The target is the bacterial hydrogenase isoenzymes formation protein HypC.

Target sequence: MCLAVPGEIISISGEDALTRTGQVRYGGSVREACLAFVPEAAVGDYILVHAGVAISVLQEDAAQRTFRALEDLK

Starting nanobody, numbered sequentially along its chain: QVQLVESGGGSVQAGGSLRLSCAASGRTSSLLAMAWFRQAPGKERENVAVILLELGPTYYAESVKGRFTISRDNAKNTVYLQMNSLKPEDTAVYYCAAPEASDDPNFAEENFQYWGQGTQVTVSS

Predicted starting complex, target first:
């Protein structure tokens, strides 16, 4: 519920700000996420996703640290 | 089910301010976001602002950027719309809305399942 996971944007679609979406890769799976709240995000960026919505753009190093932290919660 | 109840509407002179409130009740733990829409007489309803409830990112329609601020209280079940520098064209019924949860959310109007009754805002010159 308060968990957010990093993913990599592999494509972006949608012309309106509120309907802007992207295909996001999380390791071996790809899922669509809303990009309305990260207008600065581009293909190749790492983003933090919560409940299908991208909430921030991460540096690659920060994405790796976030992924390790999530694994430690198992 | 979720119920949304708006309050705070009224009449003000151009240049004035109002603050709207939207209280959510019911099964609110599943709400991802809340939004404000408005409908002026003879116009289609339009999005004004959206806030993600857990984390706080916001979106604003271009026509209100810099003048309106959406926010939430610490309990996350009430959102506000602070409207400053009001203009006559801001006259409308303002609606609070929330989307149905989904795996692939977007915030187009048709994805908002829960709506309040609306509160009238009138800005006179």
């Amino acid at each position: 519920m308060c968990l957010a996971v990093p993913g990599e944007i592999i494509s972006i679609s949608g012309e309106d700000a509120l309907t802007r979406t992207g295909q996001v890769r999380y390791g071996g799976s790809v899922r669509e996420a809303c990009l309305a709240f990260v207008p600065e995000a581009a293909v190749g960026d790492y983003i933090l996703v919560h409940a299908g919505v991208a909430i921030s753009v991460l540096q690659e190093d920060a994405a790796q640290r976030t992924f390790r932290a999530l694994e430690d919660l198992k | 089910q979720v119920q949304l109840v708006e309050s705070g509407g009224g009449s003000v002179q151009a240049g004035g301010s109002l603050r709207l409130s939207c209280a959510a009740s019911g099964r609110t733990s599943s709400l991802l976001a809340m939004a404000w829409f408005r409908q002026a007489p003879g116009k289609e309803r339009e999005n004004v602002a959206v806030i993600l409830l857990e984390l706080g990112p916001t979106y604003y329609a271009e026509s209100v950027k810099g003048r309106f601020t959406i926010s939430r209280d610490n309990a996350k079940n009430t959102v506000y719309l602070q409207m400053n520098s009001l203009k006559p064209e801001d006259t409308a019924v303002y609606y609070c809305a929330a989307p149905e949860a989904s795996d692939d959310p977007n915030f187009a109007e048709e994805n908002f399942q829960y709506w309040g009754q609306g509160t009238q805002v009138t800005v006179s010159s």

Every structure and binding effect described here is predicted by computation, not measured.

## Candidate 1: positions 55, 57 and 103

What is the expected outcome of swapping the binder's leucine 55 to aspartate, proline 57 to arginine and aspartate 103 to asparagine?

Result: Probably weaker binding than the starting design, our first reference. The swaps put charges into CDR2 and take one from CDR3. Neither design docks convincingly, so contacts cannot explain the drop.

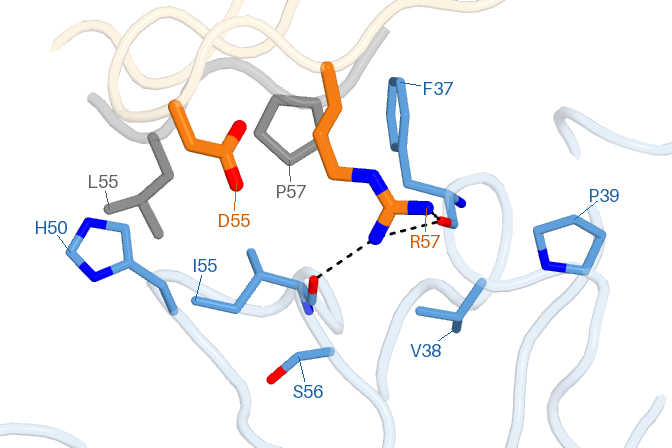
Proline 57 to arginine and leucine 55 to aspartate near target Phe37, His50 and Ile55, with old side chains gray, new ones orange and target residues blue. Each close-up shows one of several predicted models, with close polar atoms joined by dashes; some don't hold up in repeat predictions, and the text doesn't count them.

## Candidate 2: position 32

Would leucine 32 to aspartate strengthen the binder's grip?

Result: No, the predicted grip weakens. This CDR1 swap trades a greasy side chain for an acid, but with no reliable pose the cause stays open.

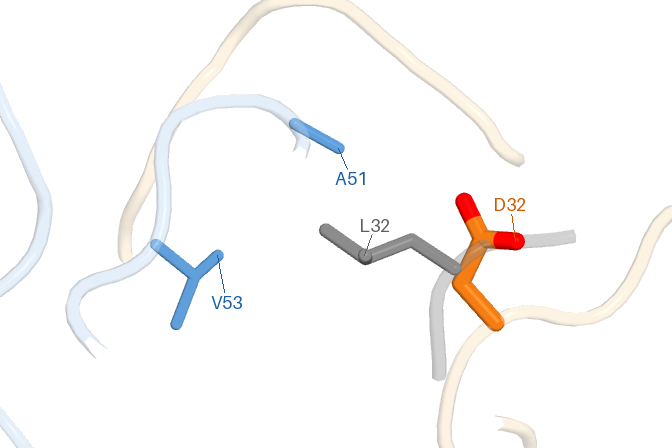
Leucine 32 to aspartate, with target Ala51 and Val53.

## Candidate 3: position 108

If only improvements make the budget, does alanine 108 to glycine qualify?

Result: It doesn't; predicted binding is about flat. Removing this CDR3 methyl group leaves the docking uncertain, and the reference stays.

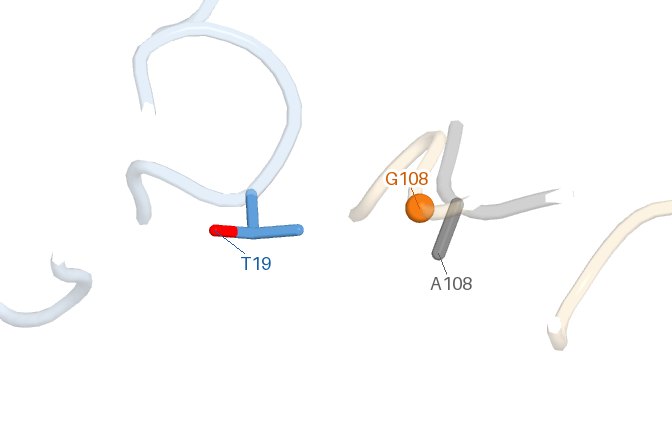
Alanine 108 to glycine, with target Thr19.

## Candidate 4: position 107

What affinity change is expected for phenylalanine 107 to tryptophan?

Result: A predicted decrease. The larger ring may be harder to accommodate in CDR3, though there is no trustworthy pose to check.

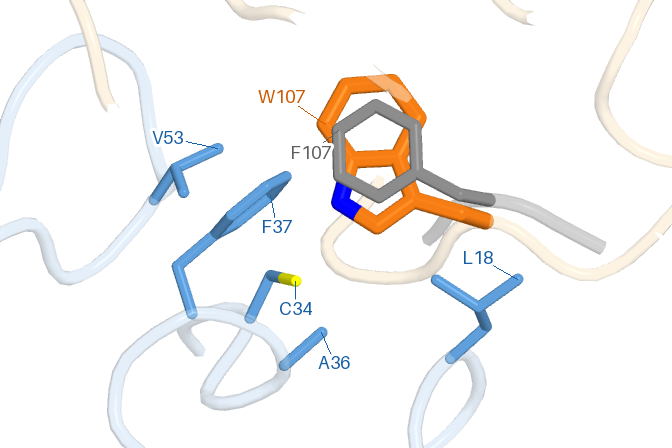
Phenylalanine 107 to tryptophan, with target Leu18, Cys34, Phe37 and Val53.

## Candidate 5: position 106

Would asparagine 106 to lysine bind better or worse than the reference?

Result: Better, by prediction, and it becomes the reference. A credible pose now emerges, with Lys106 in CDR3 forming a salt bridge to the target's Glu32. A long, positive side chain beside that acid plausibly helps settle the binder.

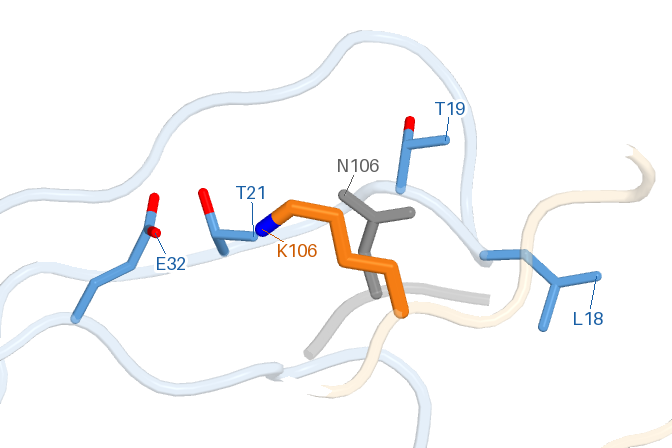
Asparagine 106 to lysine, with target Thr19, Thr21 and Glu32.

## Candidate 6: position 57

Proline 57 to valine: good idea or bad idea for binding?

Result: Good idea; predicted affinity rises and the swap is kept. Both side chains rest against the target's Phe37 and Ile55, so the contacts don't explain the gain. Valine may fit this greasy patch more snugly, or free the CDR2 backbone from proline's constraint.

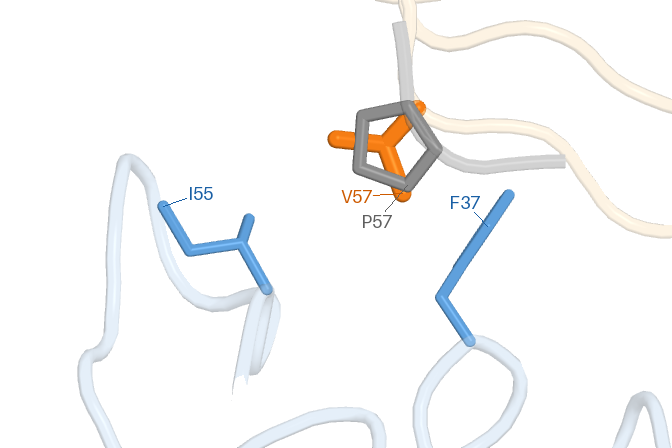
Proline 57 to valine, with target Phe37 and Ile55.

## Candidate 7: position 104

What is the expected outcome of aspartate 104 to asparagine?

Result: Probably improved binding, so this is the new reference. Asp104 in CDR3 sits close to the target's Glu32, negative against negative. Asparagine keeps the shape and replaces that likely repulsion with a hydrogen bond. The binder's Glu54 also picks up contact with target Met1.

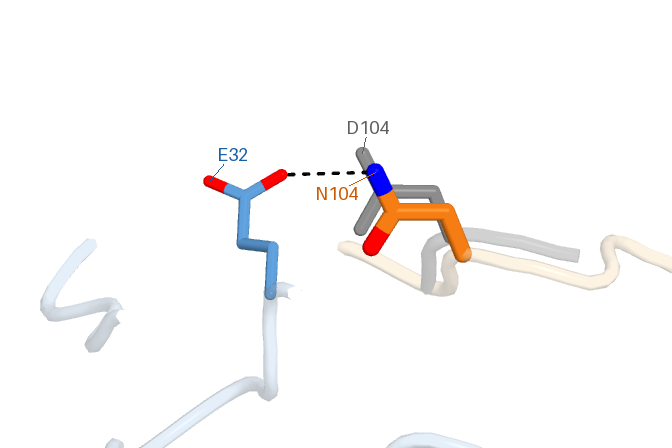
Aspartate 104 to asparagine, with target Glu32.

## Candidate 8: position 52

Would leucine 52 to arginine tighten the grip?

Result: No, the predicted grip is far weaker. Leu52 in CDR2 nestles against the target's Phe37 and Val53, and with arginine the binder no longer docks reliably. That nonpolar surface probably cannot compensate for burying a charge.

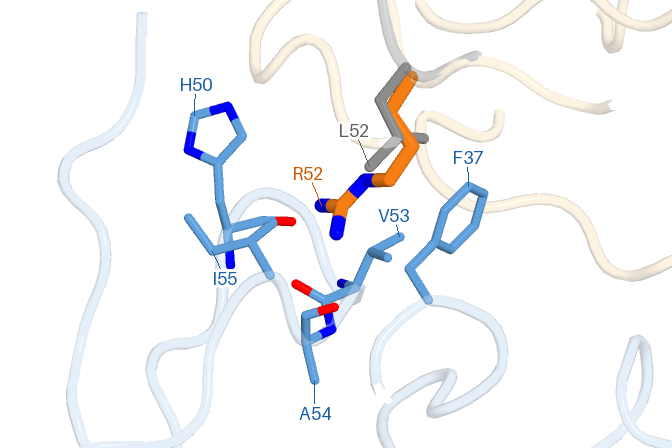
Leucine 52 to arginine, overlaid on the reference pose, with target Phe37, His50 and Val53.

## Candidate 9: position 108

Does alanine 108 to phenylalanine earn a place on an improvements-only budget?

Result: It doesn't; predicted binding goes down. Alanine only grazes the target's Leu18 and Thr19. The ring leans on Thr19, and the binder's Pro105 gains contact with target Ala51. Added contact does not pay here, perhaps because the bulk shifts the loop.

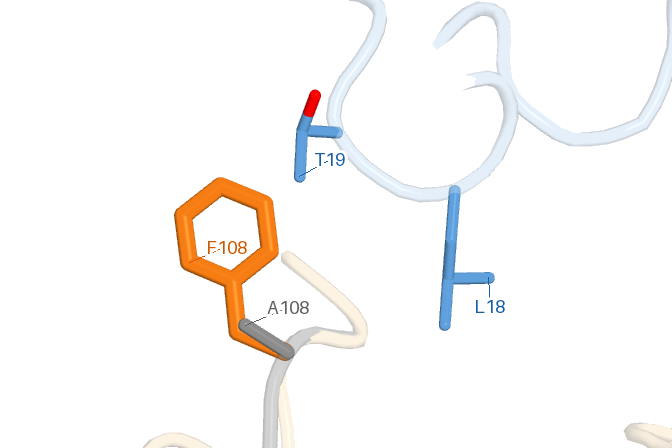
Alanine 108 to phenylalanine, with target Leu18 and Thr19.

## Candidate 10: positions 59, 104 and 107

What affinity change is expected from tyrosine 59 to phenylalanine, asparagine 104 to aspartate and phenylalanine 107 to asparagine?

Result: A large predicted decrease, with no dependable pose. In the reference, Tyr59 covers the target's Ala17, Leu18 and Phe37, while Phe107 sits against Leu18, Cys34, Phe37 and Val53. The swaps remove the former's hydroxyl and the latter's ring, and restore the acid that faced target Glu32. Their shares of the loss cannot be separated.

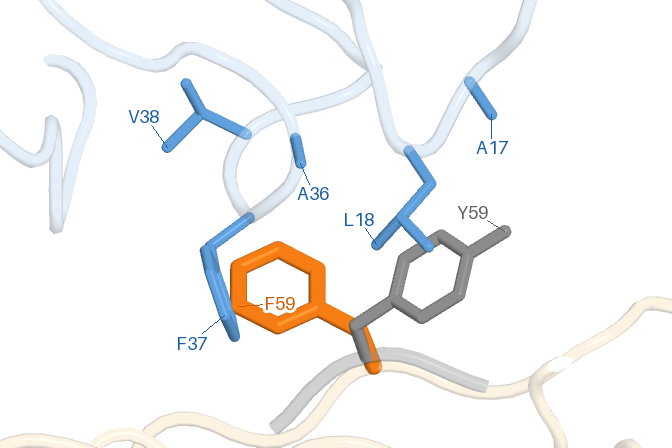
Tyrosine 59 to phenylalanine, overlaid on the reference pose, with target Ala17, Leu18 and Phe37.

## Candidate 11: position 57

Would valine 57 to tryptophan bind better or worse?

Result: Far worse than the reference, by prediction. Valine's fit against the target's Phe37 and Ile55 gives way to uncertain docking. Tryptophan is hydrophobic too, so size is the likely problem.

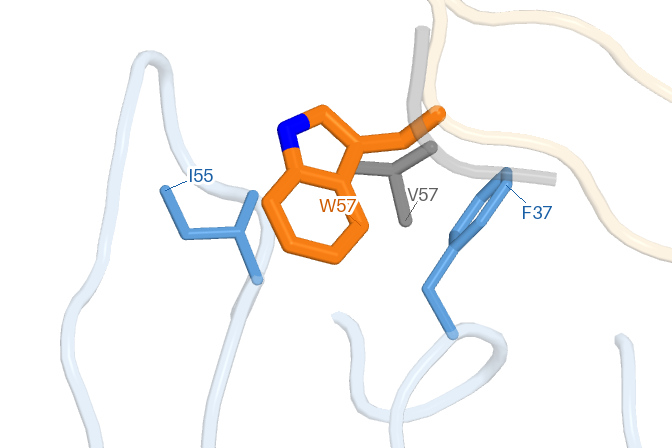
Valine 57 to tryptophan, with target Phe37 and Ile55.

## Candidate 12: positions 52, 104 and 107

Leucine 52 to alanine, asparagine 104 to tyrosine and phenylalanine 107 to isoleucine: good idea or bad?

Result: Bad idea; predicted binding drops sharply and the pose becomes unreliable. Two side chains that meet the target's Phe37 and Val53 shrink together, while a bulky ring replaces the amide bonded to target Glu32. Any of these could contribute.

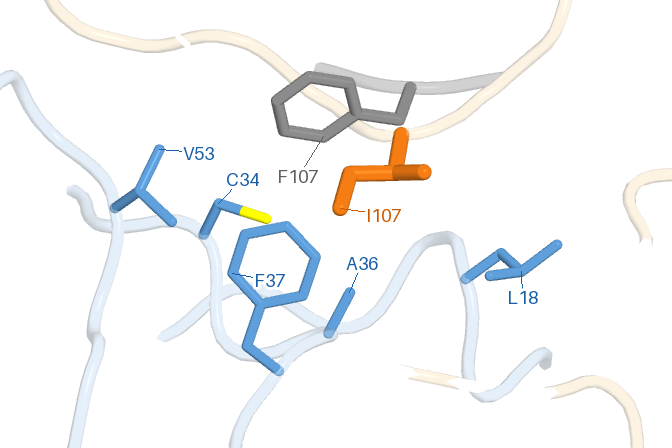
Phenylalanine 107 to isoleucine, with target Leu18, Cys34, Phe37 and Val53.

## Candidate 13: position 103

What is the expected outcome of aspartate 103 to arginine?

Result: Probably diminished binding. Asp103 just brushes the target's Gly52, and arginine finds no lasting partner. The cost looks indirect: the binder's Glu54 loses target Met1 and His50, and its Asn104 loses the hydrogen bond to target Glu32.

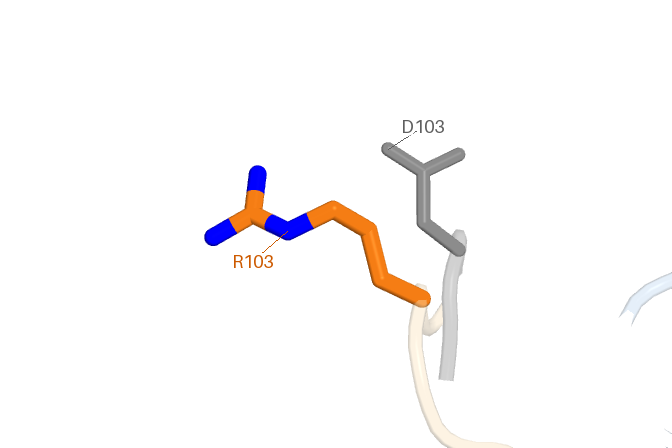
Aspartate 103 to arginine, with no target residue close enough to draw.

## Candidate 14: position 58

Would threonine 58 to tyrosine strengthen the grip?

Result: No, it is predicted to weaken it. Either side chain at this CDR2 position only skims the target's Phe37. Meanwhile the binder's Glu54 loses its contact with target Met1 and its hydrogen bond to His50, suggesting a disturbed loop.

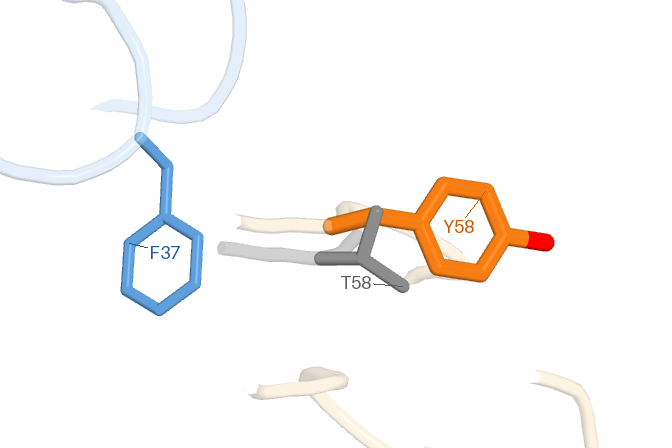
Threonine 58 to tyrosine, with target Phe37.

## Candidate 15: position 104

With budget only for gains, does asparagine 104 to phenylalanine qualify?

Result: It doesn't; predicted binding falls. The ring lies against the target's Glu32 but cannot replace asparagine's hydrogen bond, and the binder's Glu54 slips off target Met1. Being uncharged is apparently not enough here: a small polar group suits the neighboring acid better.

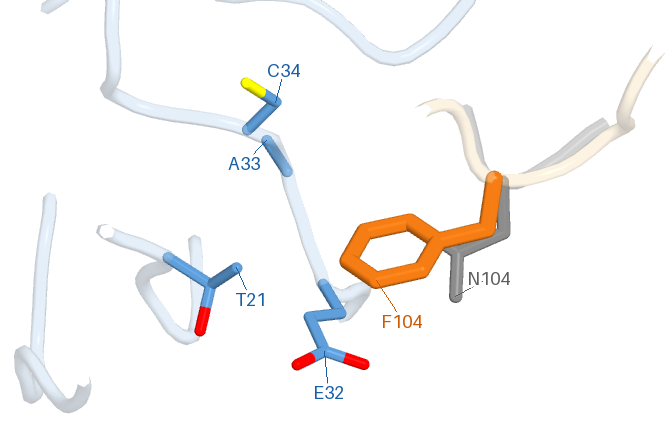
Asparagine 104 to phenylalanine, with target Thr21, Glu32 and Cys34.

## Candidate 16: positions 55, 57 and 59

What affinity change is expected from leucine 55 to phenylalanine, valine 57 to serine and tyrosine 59 to asparagine?

Result: A predicted decrease. Phe55 keeps leucine's contacts with the target's His50 and Ile55, while Ser57 holds target Phe37 but loses Ile55. Asn59 keeps target Leu18 and hydrogen bonds to the Ala36 backbone, but gives up Ala17 and Phe37. The binder's Glu54 also loses target Met1 and His50. Thinner hydrophobic coverage is a plausible cause, though no swap is isolated.

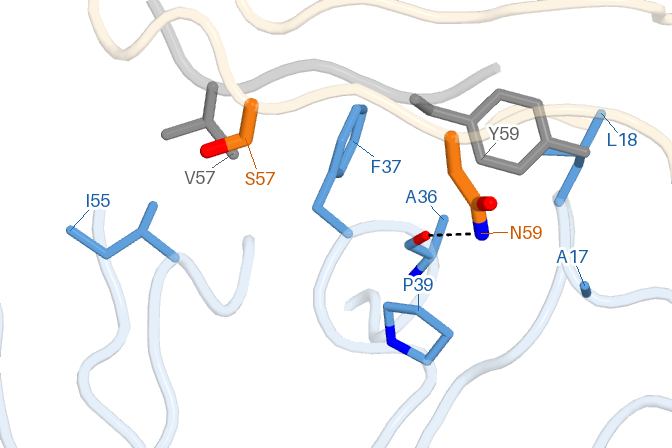
Tyrosine 59 to asparagine and valine 57 to serine, with target Leu18, Ala36, Phe37 and Ile55.

## Candidate 17: position 107

Would phenylalanine 107 to valine bind better or worse?

Result: The prediction is far worse than the reference, with no settled pose. Valine is probably too short to span the target's Leu18, Cys34, Phe37 and Val53 as the ring does. Since tryptophan also fared worse earlier, this site seems to select for shape as well as greasiness.

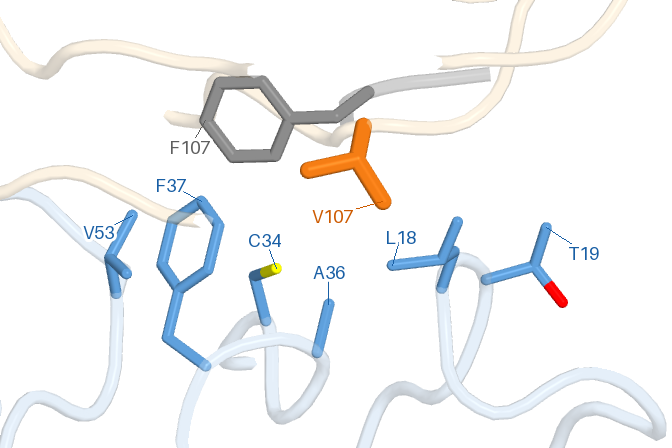
Phenylalanine 107 to valine, with target Leu18, Cys34, Phe37 and Val53.

## Candidate 18: position 54

Is glutamate 54 to arginine a good idea for binding?

Result: No; predicted binding drops. Glu54 in CDR2 touches the target's Met1 and hydrogen bonds to His50, whereas arginine only glances off His50. A carboxylate can accept a hydrogen bond from histidine, a role that arginine's donor-rich tip is unlikely to fill.

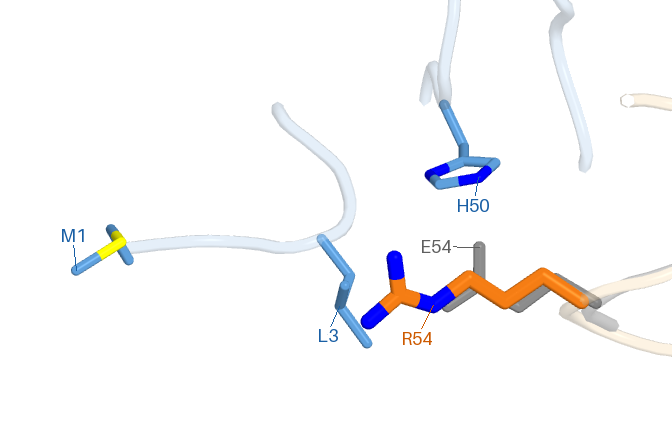
Glutamate 54 to arginine, with target Met1, Leu3 and His50.

## Candidate 19: positions 99, 101 and 108

What is the expected outcome of proline 99 to valine, alanine 101 to tyrosine and alanine 108 to glycine?

Result: Probably improved binding, and all three CDR3 swaps are kept. Position 99 stays clear of the target, Tyr101 reaches target Ala51 where alanine had no stable contact, and Gly108 still only grazes Leu18 and Thr19.

The loop appears to resettle. The binder's Lys106 now lies against target Thr19, and its Phe107 forms a backbone-to-backbone hydrogen bond with target Leu18. In exchange, binder Glu54 leaves Met1 and binder Asn104 loses its hydrogen bond to Glu32. No single swap can take the credit, and glycine alone made little difference in the starting design.

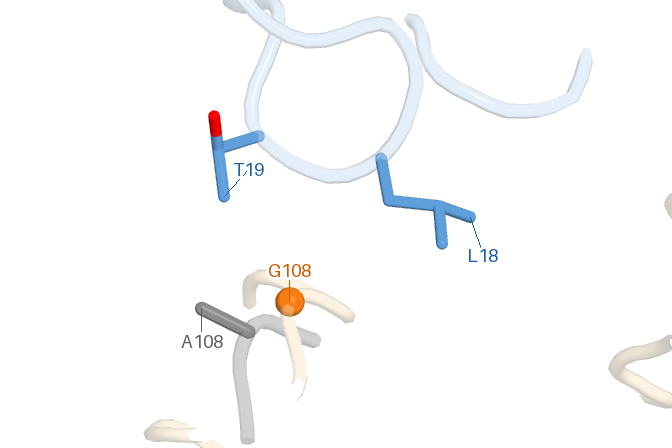
Alanine 108 to glycine, with target Leu18 and Thr19.

## The best design

Candidate 19 is the best overall, with a confidently modelled interface and far better predicted binding than the start. It carries Val57, Val99, Tyr101, Asn104, Lys106 and Gly108.

Final sequence: QVQLVESGGGSVQAGGSLRLSCAASGRTSSLLAMAWFRQAPGKERENVAVILLELGVTYYAESVKGRFTISRDNAKNTVYLQMNSLKPEDTAVYYCAAVEYSDNPKFGEENFQYWGQGTQVTVSS

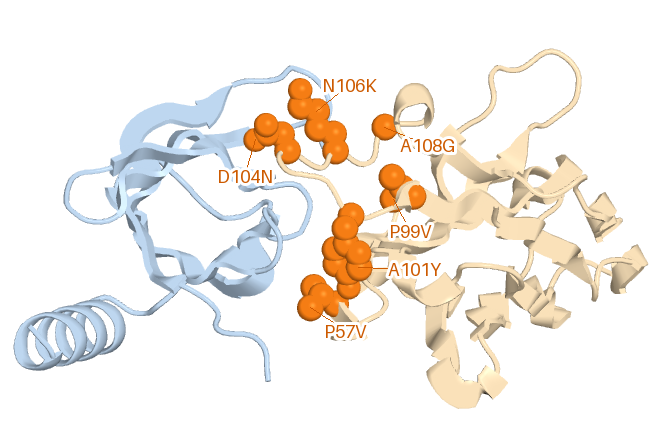
The whole final complex, target pale blue and binder pale orange, with side chains that differ from the start as orange spheres.

## What HypC wants from a binder

The predictions favor well-fitted hydrophobic coverage of the target's Phe37 and the nearby Leu18, Val53 and Ile55. On the binder, that means phenylalanine at 107, leucine at 52 and compact valine at 57. Binder Asn47, Val50, Leu55, Tyr59, Tyr101 and Pro105 extend the contact, though their individual contributions are untested.

At the polar edges, the predictions favor glutamate at binder position 54 for the target's His50, and asparagine at 104 beside its Glu32. Lysine is favored at 106, where it first pairs with Glu32 and finally rests against target Thr19 and Thr21. Position 108 does best when small.

The swaps they disfavor on the binder are arginine at 52, 54 or 103, an acid at 32 or 104, a larger or smaller side chain at 107, and bulky rings at 57, 58, 104 or 108.